User: The target is the enamine deaminase RidA from Alphaproteobacteria: MTRTLISSGSPFEKQVGYSRAVVDGDWAFVAGTTGYDPETRVMPDSAAEQARNALGVIERALDEAGFAMADIVRATYYFTDAAYWDEVGPVLGEIFGEIRPAATALIAGLIKPEMKVEIEVTAKRR

The starting minibinder is: GLTISEQFREQLNEFLAAVEAKGKDKPYEAEIIAEDEDGDEYLFVFEYNPKTDEVYADSDLPKRR

The predicted pose of the binder on its target:
């Protein structure tokens, strides 16, 4: 089965050796995504807004790959503080309330101090 | 018309089908100029590597003219 490596064209992707998404058969693996505004590239202060931005980027990547958000079966949420889990919860409920992926949430450091949440998903076509 | 993301998906699917139809023993490349509803141009780049059986698909959008 031919594997597709979807790139956002970032030099950092090539330099570090990762893809925006990898498609293999009926599976899509989307890279961990933080909350930069895709148009302005500014990180908003709100963890909830960061999560909305990240989910929007994930949705675009999945659409480009031939998947829908409803195909997400696994999600991992990295938060730099437990308070952000509480703040982001309603956003996740809005987006995933019917999709209901298998999910993990944890507290971990992220690469930049302004990053409050990072979201990683895996999708499978039915 | 189609959004730029929908155009990318369609062109990627066409490229994948062409690789299957032509055979997986050679490299293939495509560059496609796409235009959104506002008239902004984007460049899609697809490459097939027969050594790894992988397609590289560049979704670095938007590229401004």

Reply: All structures and binding outcomes here are predicted from modeled complexes, not measured.

User: Should the binder's Asp53 to Glu count as a gain-of-binding replacement?

Reply: No, it is predicted to lose binding. Asp53, in the third strand, rests against the target's Thr2 and hydrogen-bonds to it. Glu keeps the backbone bond to target Arg3 but loses Thr2, which binder Val55 now touches. With the charge unchanged, the extra length is the likely problem.

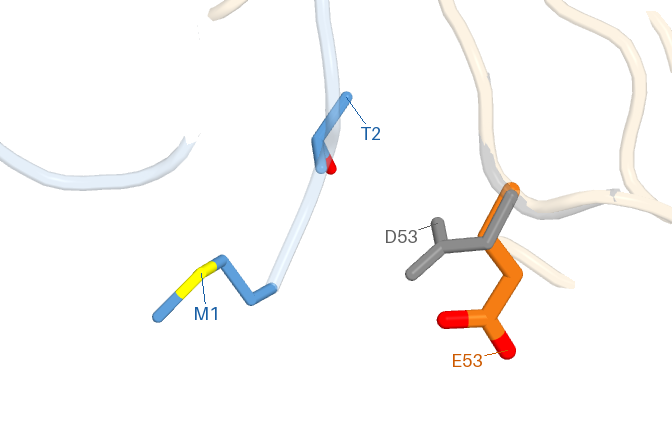
Asp53 to Glu, with the old side chain gray, the new one orange, and target Met1 and Thr2 blue. In every panel, a dashed line is a polar contact in that particular model; the text goes by what most predictions agree on, which may be fewer bonds.

User: Do Ser5 to Ala and Ser59 to Met together make the binder stickier?

Reply: No, less sticky in the prediction. In the first helix, Ala5 settles against target Asp63, which Ser only grazes. In the third strand, Met59 merely brushes the target, as Ser does. These contacts don't explain the loss.

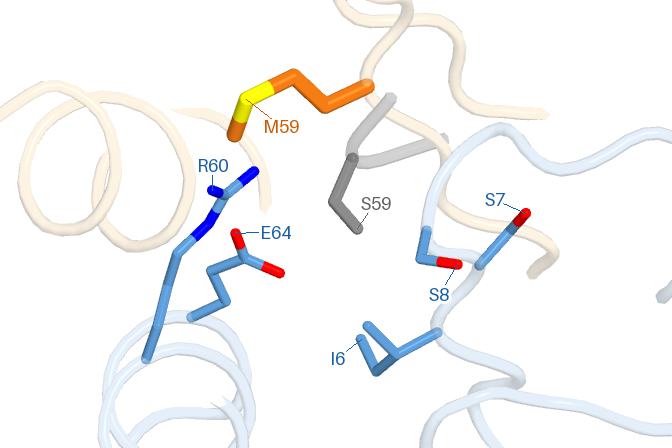
Ser59 to Met, near target Ile6, Ser7, Ser8, Arg60 and Glu64.

User: If Tyr56 to Thr and Ala57 to Met were the only differences from the parent, the best design so far, would binding remain the same?

Reply: No, predicted binding falls sharply. In the parent's third strand, Tyr56 touches and hydrogen-bonds to target Ser7, while Ala57 pairs its backbone with target Leu5 and Ser7. The candidate has no reliable placement on the target, and neither replacement can be singled out.

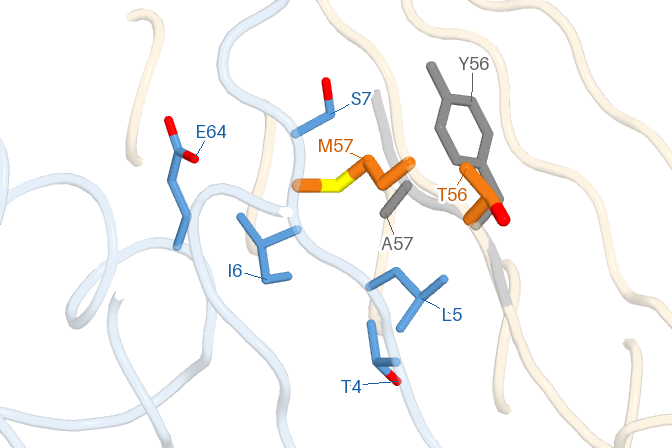
Tyr56 to Thr and Ala57 to Met, near target Thr4 through Ser7 and Glu64.

User: True or false: with Glu14 to Ala, the binder no longer binds as well as the parent.

Reply: False; it is expected to bind about as well. Neither side chain makes lasting contact with the target from this first-helix position. The parent stays.

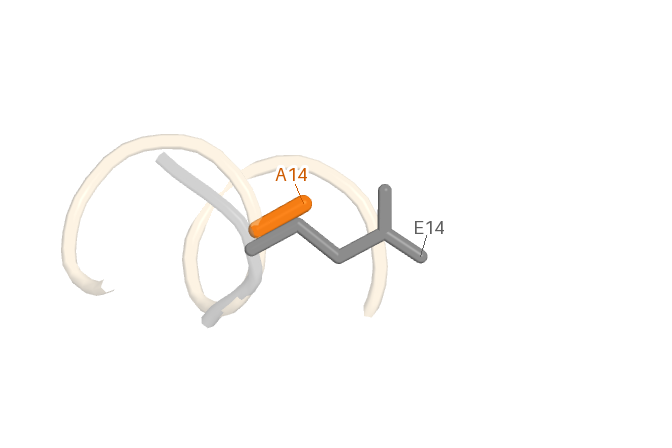
Glu14 to Ala, with no target residue close enough to draw.

User: Would the Ala57 to Tyr candidate bind better or worse than the parent?

Reply: Far worse, as modeled. Ala57 makes backbone bonds to target Leu5 and Ser7, whereas with Tyr no dependable bound arrangement emerges. Both this and the Met57 candidate suggest that the strand pairing leaves little room for bulk here.

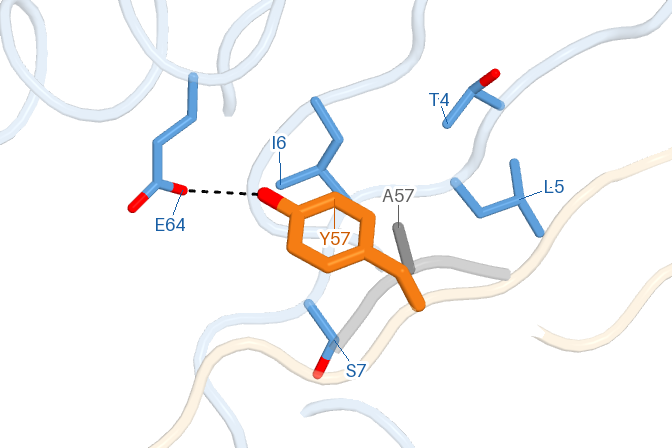
Ala57 to Tyr, near target Thr4 through Ser7 and Glu64.

User: Should Val55 to Ile be considered a gain-of-binding replacement?

Reply: No, the predicted effect is neutral. Both residues pair the third strand's backbone with target Arg3 and Leu5 and lean on target Thr4, consistent with their shared branched, strand-friendly shape. Ile also reaches target Thr2 without evident benefit, so Val stays.

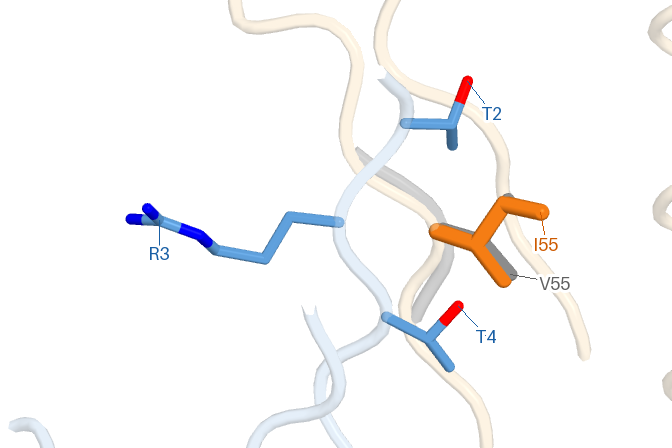
Val55 to Ile, beside target Thr2, Arg3 and Thr4.

User: Do Arg9 to His and Tyr42 to Trp make the binder stickier?

Reply: Yes, it is predicted to be stickier, and this becomes the parent. Arg9, in the first helix, forms a salt bridge with target Asp63 and lies against Asp63, Glu64 and Gly66. His trades the bridge for a hydrogen bond to the target's Glu64 backbone, still touching Gly66. Neither Tyr42 nor Trp42, in the binder's second strand, holds a steady target contact here. The new bond may help, but the credit cannot be divided.

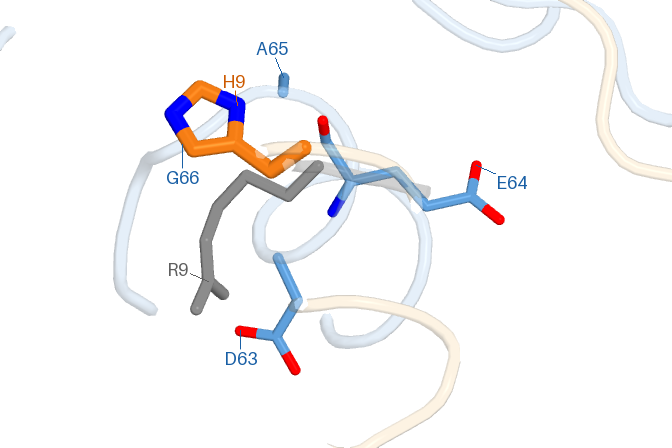
Arg9 to His, beside target Asp63, Glu64, Ala65 and Gly66.

User: If Asp58 to Leu were the only difference from the parent, would binding remain the same?

Reply: No, computed binding increases, and Leu58 is carried forward. This third-strand position stays against target Ser7 but gives up a hydrogen bond to the target's Gly9 backbone. Perhaps partly burying Asp's charge costs more than that bond returns, so a moderately sized nonpolar residue fits better.

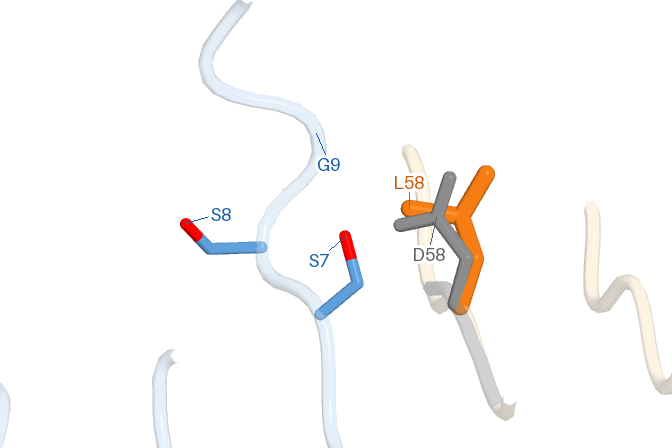
Asp58 to Leu, beside target Ser7, Ser8 and Gly9.

User: True or false: with Leu58 to Lys, the binder no longer binds as well as the parent.

Reply: True, it is predicted to bind less well. Lys keeps the contact with target Ser7 and adds Gly9, but it also restores a charge, which this spot seems to disfavor.

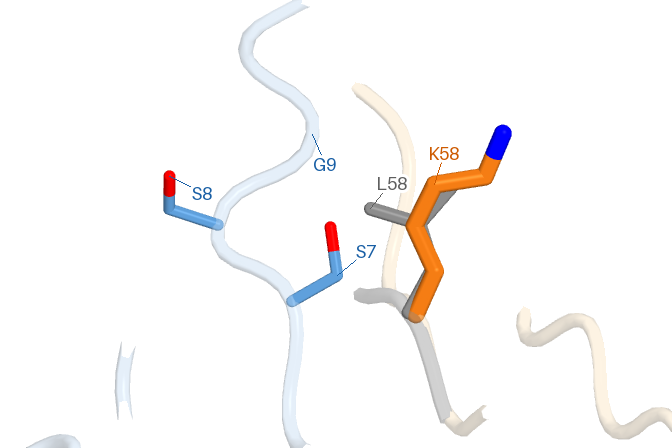
Leu58 to Lys, beside target Ser7, Ser8 and Gly9.

User: Would the Lys24 to Arg candidate bind better or worse?

Reply: Neither; predicted binding is about the same. From this binder loop, either long, positive side chain hydrogen-bonds to target Thr2. The parent keeps Lys.

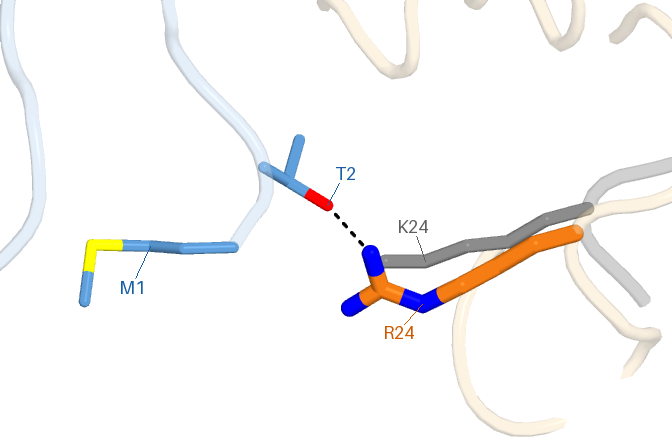
Lys24 to Arg, near target Met1 and Thr2.

User: Should Trp42 to Gln with Asp53 to Met be considered a gain-of-binding candidate?

Reply: No, it loses much of its predicted binding. In the current parent, Trp42 lies against target Arg60, which Gln hardly reaches. Met53 only skims target Thr2 and Arg3, losing Asp's hydrogen bonds, though binder Val55 picks up contact with Thr2. Either replacement could contribute to the drop.

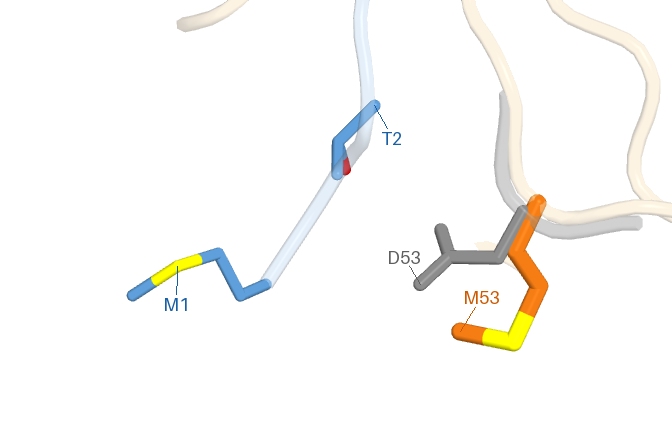
Asp53 to Met, near target Met1 and Thr2.

User: Does Asp53 to Leu make the binder stickier?

Reply: No, it is modeled as less sticky. Leu retains the backbone bond to target Arg3 but loses both packing and hydrogen bonding with Thr2. Binder Val55 gains contact with target Thr2 and Thr4 without making up the difference. As with Glu and Met, the likely lesson is that Thr2 suits a short, polar partner here.

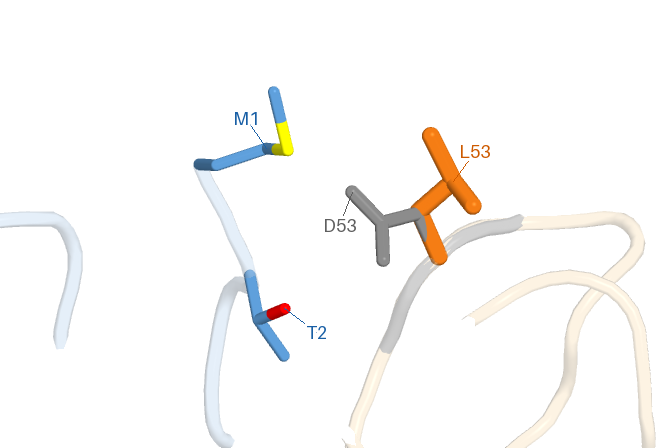
Asp53 to Leu, near target Met1 and Thr2.

User: With Tyr56 to Val as the only difference, would binding remain the same?

Reply: No, it is expected to decrease. Val touches target Leu5 but gives up Tyr's packing and hydrogen bond with target Ser7, probably because it lacks the reach and the polar tip.

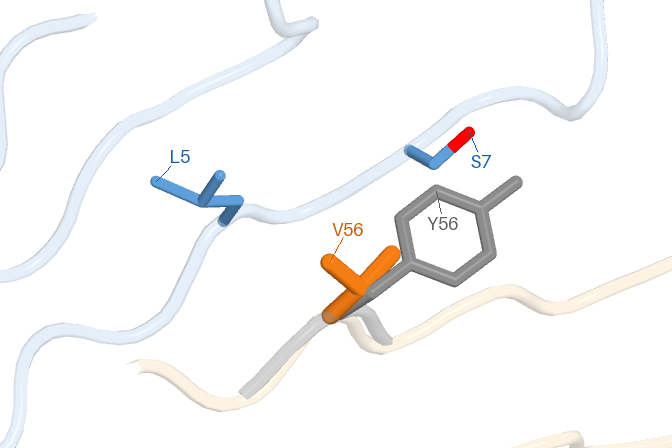
Tyr56 to Val, beside target Leu5 and Ser7.

User: True or false: with Phe8 to Ile, the binder no longer binds as well as the parent.

Reply: True, its predicted binding is far weaker. Phe8, in the first helix, rests on target Glu64, while Ile meets Gly66 instead. Binder Ile4 now touches target Asp63, and binder Ser5 touches target Gly66 and Phe67. Binder His9 loses its bond to target Glu64 and its contact with Ala65. The Phe ring apparently helps seat the helix.

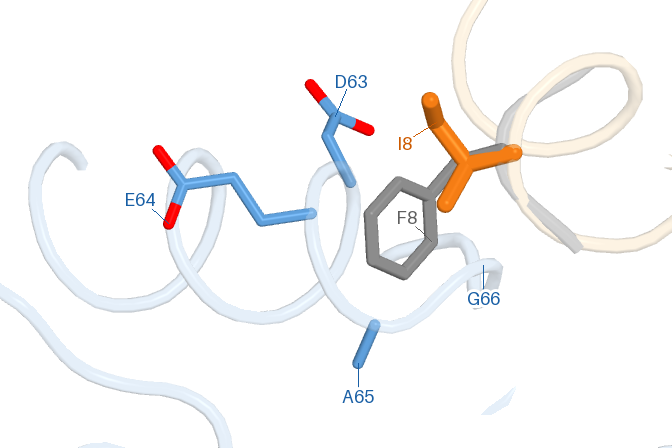
Phe8 to Ile, with the old binder laid onto the new pose, near target Asp63 through Gly66.

User: Would the Leu58 to Tyr candidate bind better or worse than the parent?

Reply: Worse, by prediction. Both residues touch target Ser7, but with Tyr the binder's neighboring Ser59 loses a hydrogen bond to target Glu64. The large ring may nudge this end of the strand.

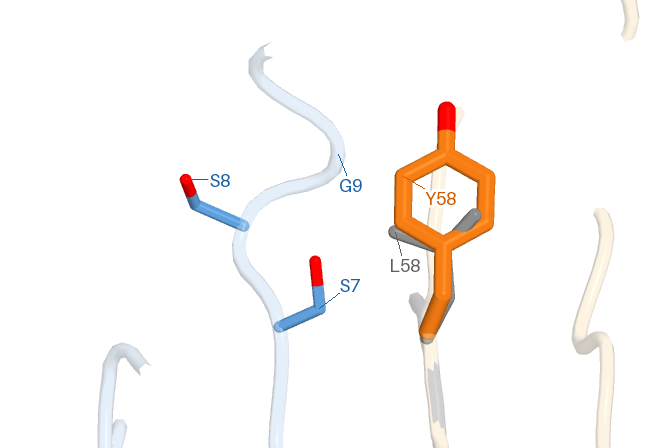
Leu58 to Tyr, beside target Ser7, Ser8 and Gly9.

User: Should Ser5 to Arg with Val55 to His count as a gain in binding?

Reply: No, a large loss is predicted. The parent's Ser5 touches target Asp63, and its Val55 pairs with the backbone of target Arg3 and Leu5. The candidate cannot be placed with any certainty, so crowding by either larger residue is only a guess.

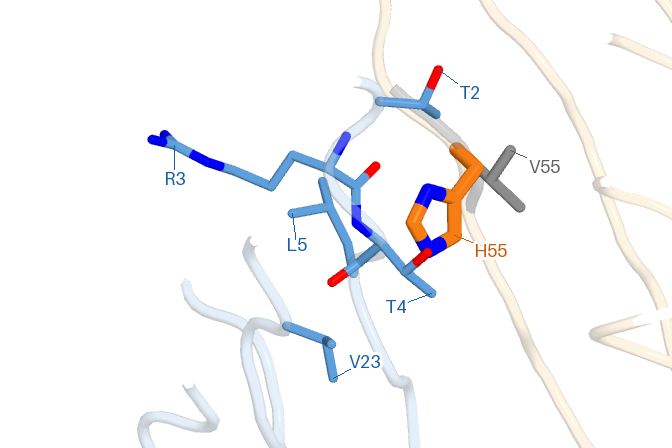
Val55 to His, with the candidate laid onto the parent's pose, near target Thr2 through Leu5 and Val23.

User: Does Ser5 to Ala alone make the binder stickier?

Reply: Yes, stickier in the prediction, and it becomes the parent. Ala keeps the contact with target Asp63 and adds Glu64, while binder Ser59 gains a backbone bond to target Ser7. A small, helix-favoring residue may let both helix and strand sit more snugly. This points to Met59 as the liability in the earlier pair, although the parent differs.

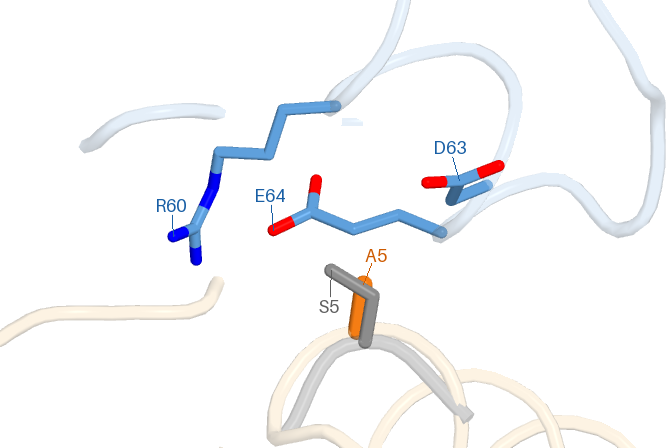
Ser5 to Ala, near target Arg60, Asp63 and Glu64.

User: If Tyr56 to Glu and Leu58 to Lys were the only differences, would binding remain the same?

Reply: No, modeled binding decreases. Glu56 loses Tyr's hold on target Ser7 and forms a salt bridge with target Lys14, but sits near the target's like-charged Glu13. Lys58 touches target Ser7 and Gly9 rather than Ser7 and Ser8. Binder Ala5 also loses target Glu64, and binder Ser59 its backbone bond to Ser7. Since Lys58 is unfavorable alone, Glu56's share is unclear.

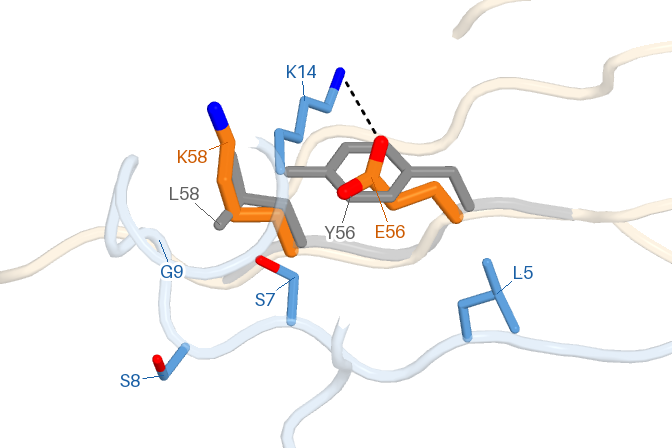
Tyr56 to Glu and Leu58 to Lys, near target Leu5, Ser7, Ser8, Gly9 and Lys14.

User: Which design is best overall?

Reply: The one carrying Ser5 to Ala, Arg9 to His, Tyr42 to Trp and Asp58 to Leu. It is predicted to bind far better than the start, with a confidently modeled interface. Its sequence is: GLTIAEQFHEQLNEFLAAVEAKGKDKPYEAEIIAEDEDGDEWLFVFEYNPKTDEVYALSDLPKRR

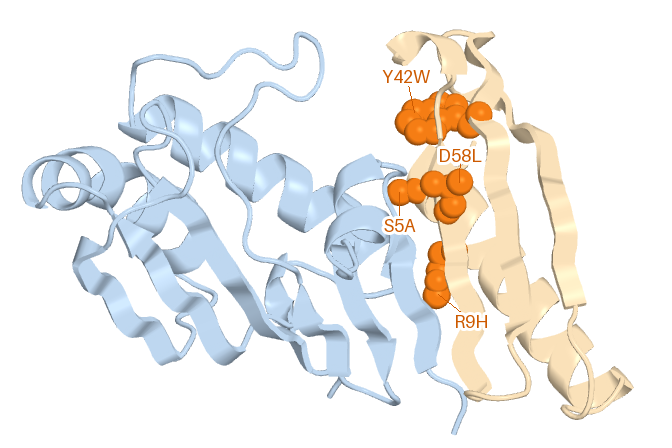
The final complex, with the target pale blue, the binder pale orange and the changed side chains as orange spheres.

User: What does this target want from a binder?

Reply: The predictions favor a binder strand that pairs with the target's Arg3, Leu5 and Ser7 through the backbones of Asp53, Val55, Ala57 and Ser59. Along that strand they prefer short, polar Asp at 53, branched Val or Ile at 55, Tyr at 56, small Ala at 57 and nonpolar Leu at 58. Either Lys or Arg at binder position 24 joins Asp53 in bonding to target Thr2.

Against the target's Asp63 to Gly66, they favor a helix presenting small Ala5 and aromatic Phe8, with binder Leu12 resting on target Thr4. The binder's hydrogen-bonding His9 and its Trp42, which lies on target Arg60, are supported as a gain only together.

On the binder, they argue against longer residues at 53, bulk at 57, a charge or large ring at 58, and removing the aromatic rings at 8 or 56.